Researcher: The target is a terminase family protein from Gammaproteobacteria, possibly a single domain of it.

Target sequence: MKKIEITVELLNDICEKYSRALFEWQKNWKNNQFHRNRILHKGRQVGADWYFSLEALHDAMLTGRNKLFLGEMSECALDYFCGHLNIKHNEEGFFELSNGAQISFIRNLETTFSGRFGDVYISEWAWLESPKEWVDIALNITLHDRWRRTFYSSRSEQDNSGDLKYTLFAGDKVNGEPTFFDRVNGWDVPEIINVNNMIGHFECHDRWGEEILCKLNY

Starting binder sequence: SEEEEFLERAKRNLIERVDDYIADEEAEAEETGSEDARRNVEVLRRLRAAIAEAESIEDIYLARILAWIRAATEELRERILRLGDDIVDQ

Structure prediction before any mutation:
Amino acid sequence: MKKIEITVELLNDICEKYSRALFEWQKNWKNNQFHRNRILHKGRQVGADWYFSLEALHDAMLTGRNKLFLGEMSECALDYFCGHLNIKHNEEGFFELSNGAQISFIRNLETTFSGRFGDVYISEWAWLESPKEWVDIALNITLHDRWRRTFYSSRSEQDNSGDLKYTLFAGDKVNGEPTFFDRVNGWDVPEIINVNNMIGHFECHDRWGEEILCKLNY
Amino acid sequence: SEEEEFLERAKRNLIERVDDYIADEEAEAEETGSEDARRNVEVLRRLRAAIAEAESIEDIYLARILAWIRAATEELRERILRLGDDIVDQ
Repeated sequence: MKKIEITVELLNDICEKYSRALFEWQKNWKNNQFHRNRILHKGRQVGADWYFSLEALHDAMLTGRNKLFLGEMSECALDYFCGHLNIKHNEEGFFELSNGAQISFIRNLETTFSGRFGDVYISEWAWLESPKEWVDIALNITLHDRWRRTFYSSRSEQDNSGDLKYTLFAGDKVNGEPTFFDRVNGWDVPEIINVNNMIGHFECHDRWGEEILCKLNY
Repeated sequence: SEEEEFLERAKRNLIERVDDYIADEEAEAEETGSEDARRNVEVLRRLRAAIAEAESIEDIYLARILAWIRAATEELRERILRLGDDIVDQ
């Protein structure tokens, strides 16, 4: 468990990013944070992991709510989260803020935590090996209606999602409850498109995945 | 609107609680001359003003965590965090 002190400096830095550094789609998602169920169908590289790790940190600092990022694809969100804190990458992915809020990145089904609860994010759910099992875990963690759920993913050619693709890509109900649904693609993020045009110049760099795509080169 | 009514009810309940805390810290400061108690009064008065001026529940949460950071004693920090129960219950 990594302990993080909430200082005025950290709070100011996070609040400044959250108020002034958002893409237009991210502002829309900030304004729609408090829905019980949120579904984002996105293109690749639209800044989702950066945004949701920031949103989770901001809300945890303000409210003390626990946050859980689920699935093996949450590793990129973990890396951005450490970046928002200005700390080295933490491989365990378990954090406790000084106000008591716990933020966890659970990348492995074998580490299933019975009795944990909090707001959940499932990162890139369509790319997970066992997406149905991760969604079932998310529903269990968020059984009490005070907790919120966010599912975000680009489309995957994997054939292991079953009926989830009709729910989580079409914006249908989650567990019989309504959803806030949004669709974001590369044309909604002209700032990233300009960066992507520069990617050809930097593709030979060892760290291009970390710098541009927020992927870890492990 | 329901959102405006919820906000005004939350403000009223929270200000009442903060006023109780101010009275406790003022009594401590008068009785003991404690520098920590005087600082706590200042922190709480700032919190009270921020709650009164809040335009959203998020403004109230921000005011609360700032007051928590600034509080001089652990006892007041615990009280400030527990104000969150009143926000949620409204």

Modeller: The structures here are computed, and every effect on binding is a prediction drawn from them, not a measurement.

Researcher: What does G84T do in the binder?

Modeller: The predicted effect is positive, and this mutant becomes the parent. Position 84, in helix 4, makes no lasting target contact as glycine or threonine, so contacts don't explain the gain. Replacing a flexible glycine may steady the helix.

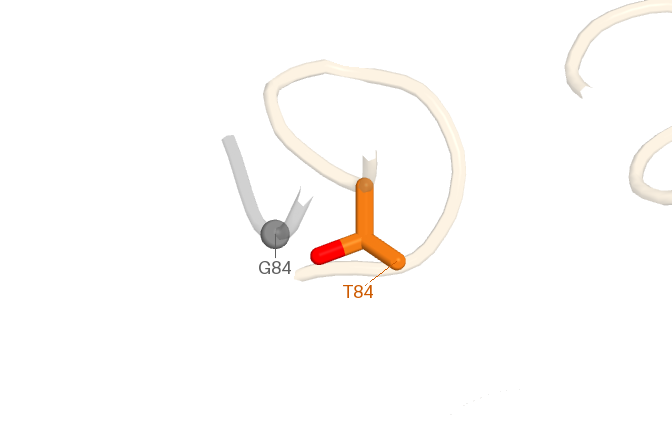
G84T, with no target residue near enough to draw; close-ups show old side chains in gray, new ones in orange and target residues in blue. Here and below, any dashes link polar atoms that lie close in one sampled model; the description keeps to bonds found in a majority of the models.

Researcher: And Y61T/Q90H?

Modeller: It comes out far behind in the prediction, with no reliable binding arrangement. In the parent, Tyr61 on helix 3 rests against target Leu62 and Thr63, while the terminal Gln90 only grazes target Arg146. Threonine may be too short to replace the ring, though either edit could be responsible.

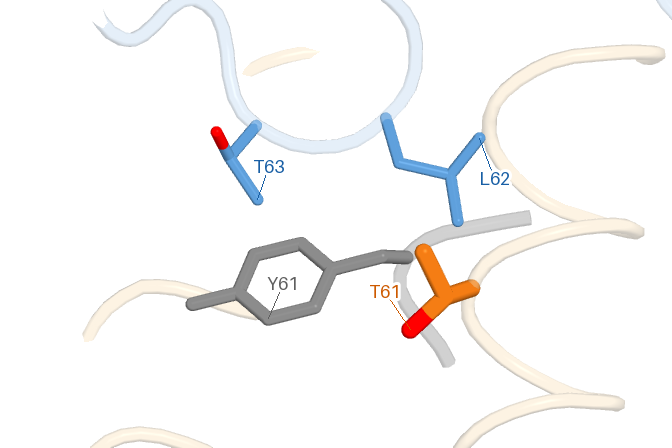
Y61T beside target Leu62 and Thr63.

Researcher: How does E58P/R64W fare?

Modeller: It is predicted to impair binding severely, leaving the binder's placement uncertain. Both sites are in helix 3: Glu58 lies against target His58, and Arg64 hydrogen-bonds to the backbone of target Leu62. Proline could distort the helix, and bulky tryptophan may be unable to reproduce that bond.

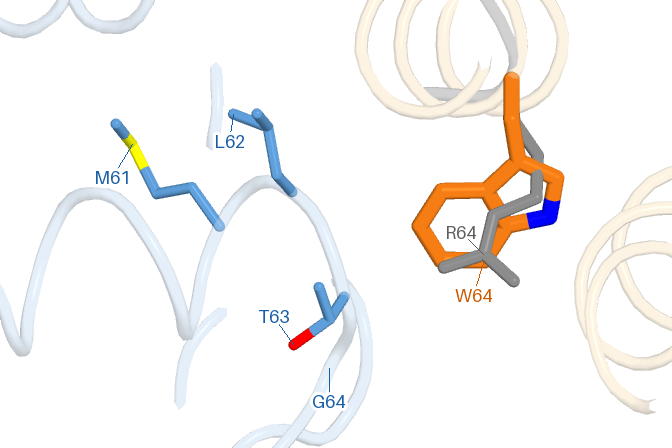
R64W overlaid on the parent's pose, with target Met61, Leu62, Thr63 and Gly64.

Researcher: What about E58D/I69D?

Modeller: The predicted effect is strongly negative, again without a dependable docking. Aspartate shortens the side chain facing target His58 and puts a charge where helix 3's Ile69 met target Ile6 and Val8. Burying charge against hydrocarbon is a plausible cost, but the edits aren't separated.

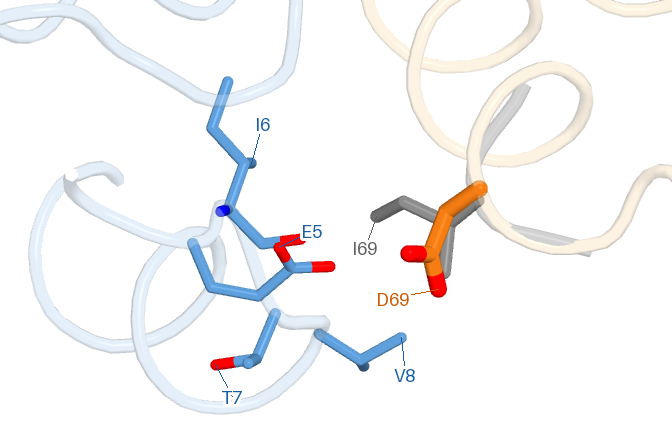
I69D overlaid on the parent's pose, with target Glu5, Ile6, Thr7 and Val8.

Researcher: What happens with R64Q/Q90A?

Modeller: This mutant falls far behind in the prediction and has no trustworthy bound position. Glutamine can donate hydrogen bonds, but may not reach the target backbone as Arg64 does. Gln90's contact is marginal, so I suspect position 64 more.

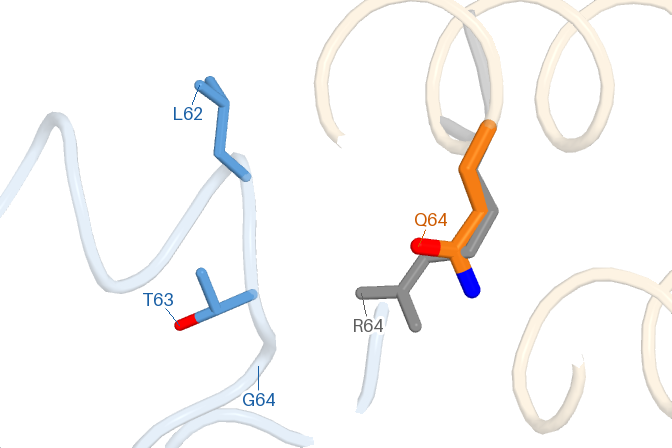
R64Q near target Leu62, Thr63 and Gly64.

Researcher: And R64L/I65G?

Modeller: It is predicted to impair binding. Leu64 loses the backbone bond, and Gly65 only brushes target Leu11 and Leu62, whereas Ile65 nestled against target Ile6 and Leu11. The binder shifts: Glu58 gains a salt bridge to target Lys30, Leu66 reaches target Val8 and Ile69 reaches target Leu11, while Tyr61 leaves target Thr63. The new contacts apparently don't cover the losses.

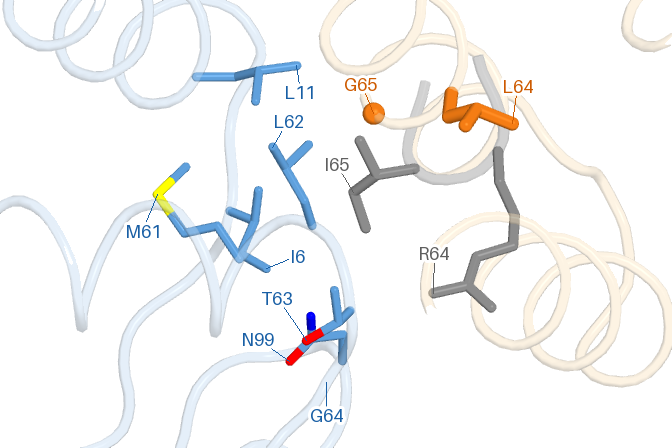
R64L/I65G with target Ile6, Leu11, Met61, Leu62, Thr63, Gly64 and Asn99.

Researcher: What does Y61H do alone?

Modeller: It comes out ahead in the prediction and is the new parent. His61 keeps tyrosine's contacts with target Leu62 and Thr63. Binder Glu58 and Ile65 now also touch target Leu62, and target Ile6 trades Ile65 for binder Trp68. A smaller ring may let helix 3 settle more snugly.

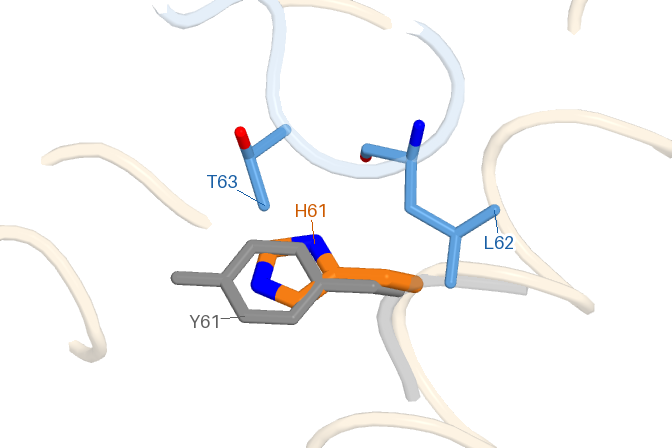
Y61H against target Leu62 and Thr63.

Researcher: And R64I?

Modeller: The predicted effect is strongly negative. Isoleucine's side chain cannot hydrogen-bond to the backbone of target Leu62, and it finds no steady contact instead. This lone edit supports the idea that losing Arg64 also hurt the earlier pairs.

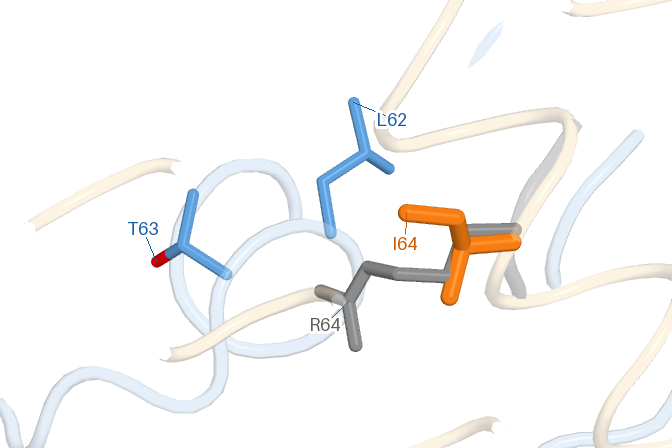
R64I near target Leu62 and Thr63.

Researcher: How about I69L/L81H?

Modeller: Binding is predicted to be greatly impaired, and no convincing complex emerges. In the parent, Ile69 fits against target Ile6, Thr7 and Val8, and Leu81 on helix 4 touches target Asn99. Leucine branches differently and histidine adds a polar ring; either could spoil the fit.

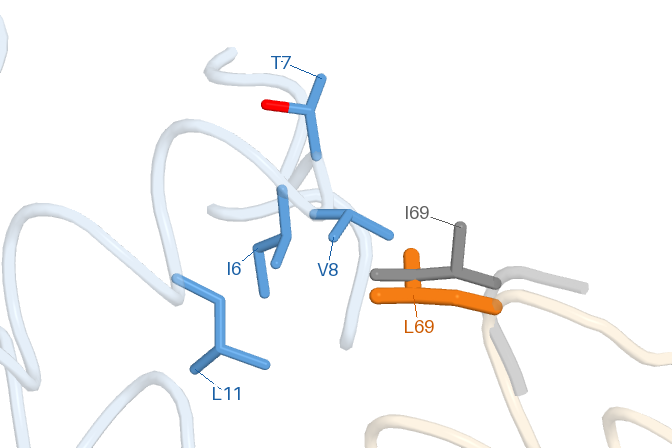
I69L with target Ile6, Thr7, Val8 and Leu11.

Researcher: What does L66F give?

Modeller: It comes out behind in the prediction. Leu66 on helix 3 touches target Leu11, and phenylalanine keeps that contact while adding target Val8. The extra contact doesn't account for the decline; perhaps the rigid ring fits less comfortably.

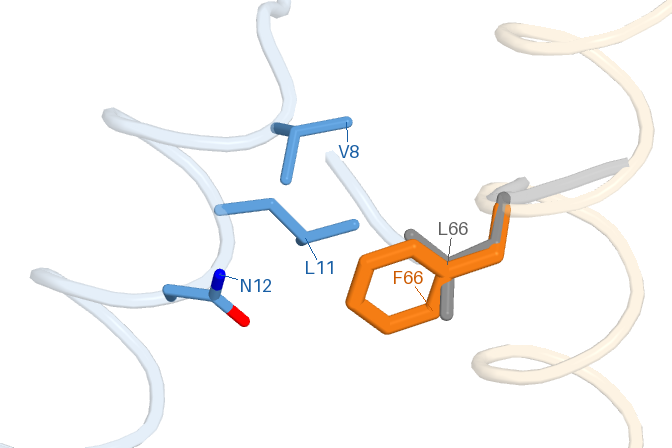
L66F beside target Val8, Leu11 and Asn12.

Researcher: And A52E/W68F?

Modeller: The pair is predicted to improve binding and is carried forward. Position 52, in helix 2, has no stable target contact before or after. On helix 3, Phe68 keeps tryptophan's contacts with target Ser98 and Asn99 but gives up target Ile6, which binder Ile65 regains while leaving target Leu62. The smaller ring may suit this loop surface, though Glu52 could contribute indirectly.

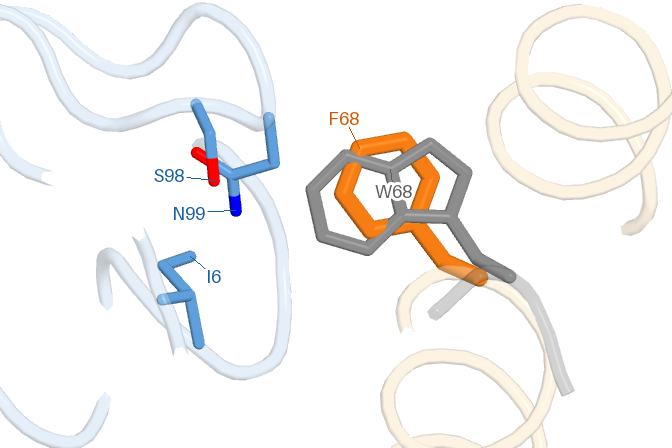
W68F with target Ile6, Ser98 and Asn99.

Researcher: What about L62F/R70E?

Modeller: The predicted effect is positive, making this the parent. Binder Leu62 touched target Leu11, and Phe62 extends along that target helix to Cys15 too. His61 gains a hydrogen bond to the backbone of target Leu62, Leu66 picks up target Val8, and Ile65 moves from target Ile6 to Leu62. Fuller hydrophobic coverage is a plausible reason, but the charge reversal at 70, which makes no lasting contact, may also matter.

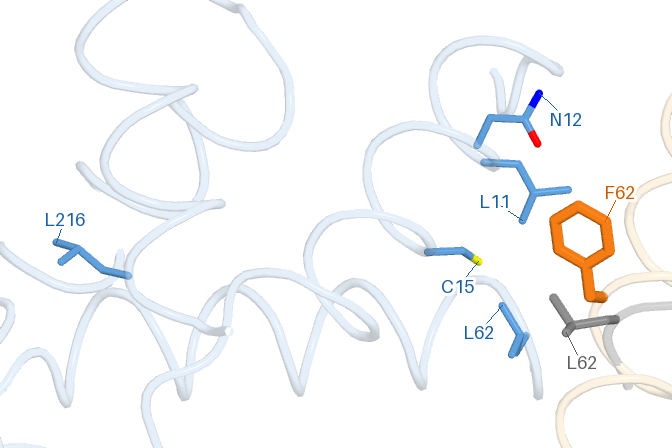
L62F with target Leu11, Asn12, Cys15, Leu62 and Leu216.

Researcher: How does H61A/L81M do?

Modeller: It lands far behind in the prediction. Ala61 still touches target Leu62 but loses the hydrogen bond and target Thr63, while Met81 keeps target Asn99. Ile65 slips from target Leu62 to Ile6, Leu66 loses target Val8, and Ile69 loses target Thr7. Removing the ring seems the likelier cause, though it isn't isolated.

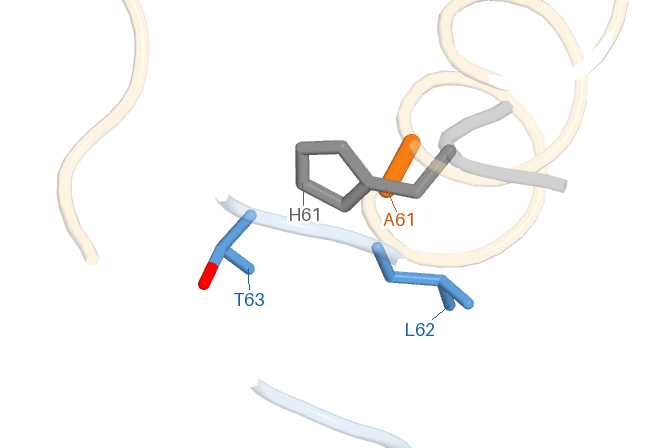
H61A beside target Leu62 and Thr63.

Researcher: And I65V/F68L?

Modeller: This is predicted to impair binding sharply. Val65 retains target Leu11 and Leu62 but misses target Met61, which isoleucine reached. Leu68 keeps target Asn99 but drops Ser98, and His61's hydrogen bond disappears. Both side chains shrink, probably leaving the interface underfilled.

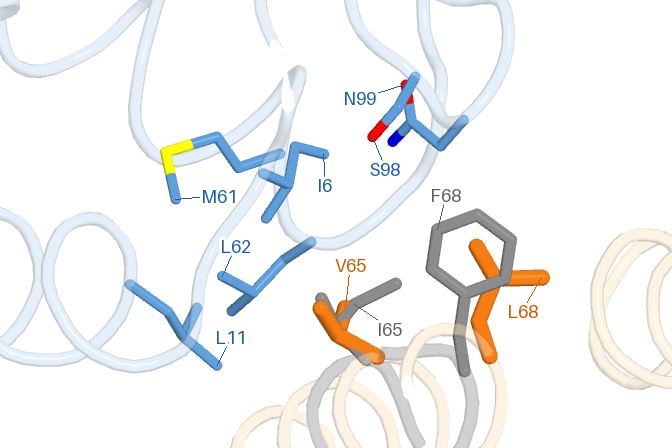
I65V/F68L with target Ile6, Leu11, Met61, Leu62, Ser98 and Asn99.

Researcher: What does L66F do on the current parent?

Modeller: Here the predicted effect is strongly negative. Leu66 already touches target Val8 and Leu11, so the ring adds no partner, and His61 loses target Thr63. The added bulk may nudge helix 3 out of place.

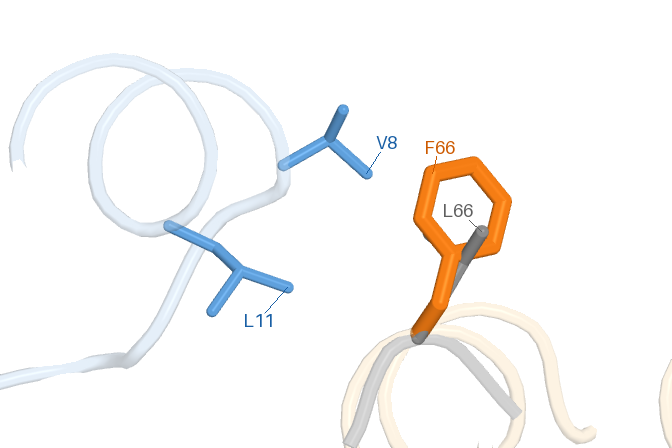
L66F against target Val8 and Leu11.

Researcher: And F62S/I87Y?

Modeller: The mutant comes out far behind in the prediction, with no credible docked arrangement. Small, polar serine replaces the ring covering target Leu11 and Cys15. Ile87, in a loop, had no steady target contact, so the lost ring is the likelier culprit, although tyrosine's part is unknown.

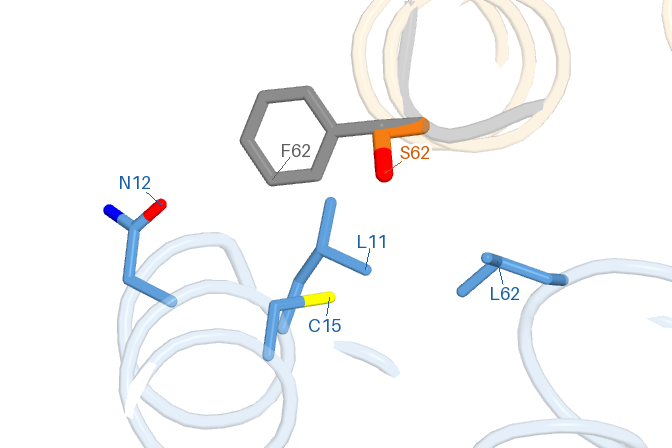
F62S overlaid on the parent's pose, with target Leu11, Asn12, Cys15 and Leu62.

Researcher: Which design is best overall?

Modeller: The one carrying A52E/Y61H/L62F/W68F/R70E/G84T. It comes out far ahead of the start in the prediction, with a confidently modelled interface.

Its sequence is: SEEEEFLERAKRNLIERVDDYIADEEAEAEETGSEDARRNVEVLRRLRAAIEEAESIEDIHFARILAFIEAATEELRERILRLTDDIVDQ

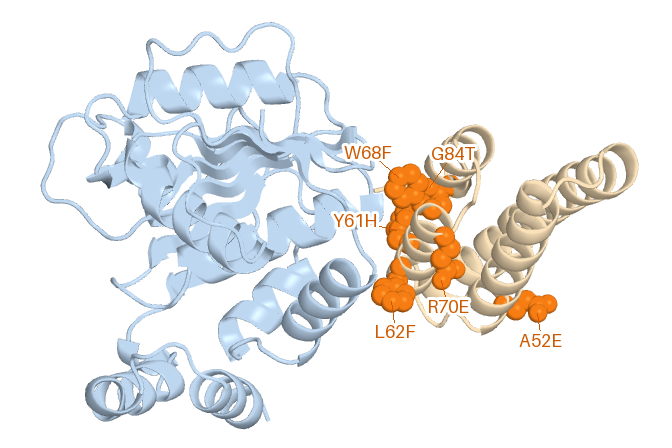
The final complex, with the target pale blue, the binder pale orange and side chains that differ from the start as orange spheres.

Researcher: So what does this target want from a binder?

Modeller: The predictions favor a well-fitted hydrophobic face on helix 3. Binder Phe62 covers target Leu11 and Cys15; Ile65 meets target Leu11, Met61 and Leu62; Leu66 meets target Val8 and Leu11; and Ile69 lies on target Ile6, Thr7 and Val8. Binder Phe68, with Leu81 from helix 4, covers the target's Ser98–Asn99 loop.

They also favor hydrogen-bond donors for the backbone of target Leu62: a long arginine at binder position 64 and a compact histidine ring at 61, with Glu58 resting on target His58 and Leu62.

The clearest things to avoid, each predicted from a single edit, are swapping Arg64 for isoleucine and enlarging Leu66 to phenylalanine. Paired edits argue more tentatively against small side chains at 61, 62 and 65, leucine at 68, and changes at 58, 69 or 81. Throughout, the predictions favor matching each side chain's shape to its spot over simply adding bulk.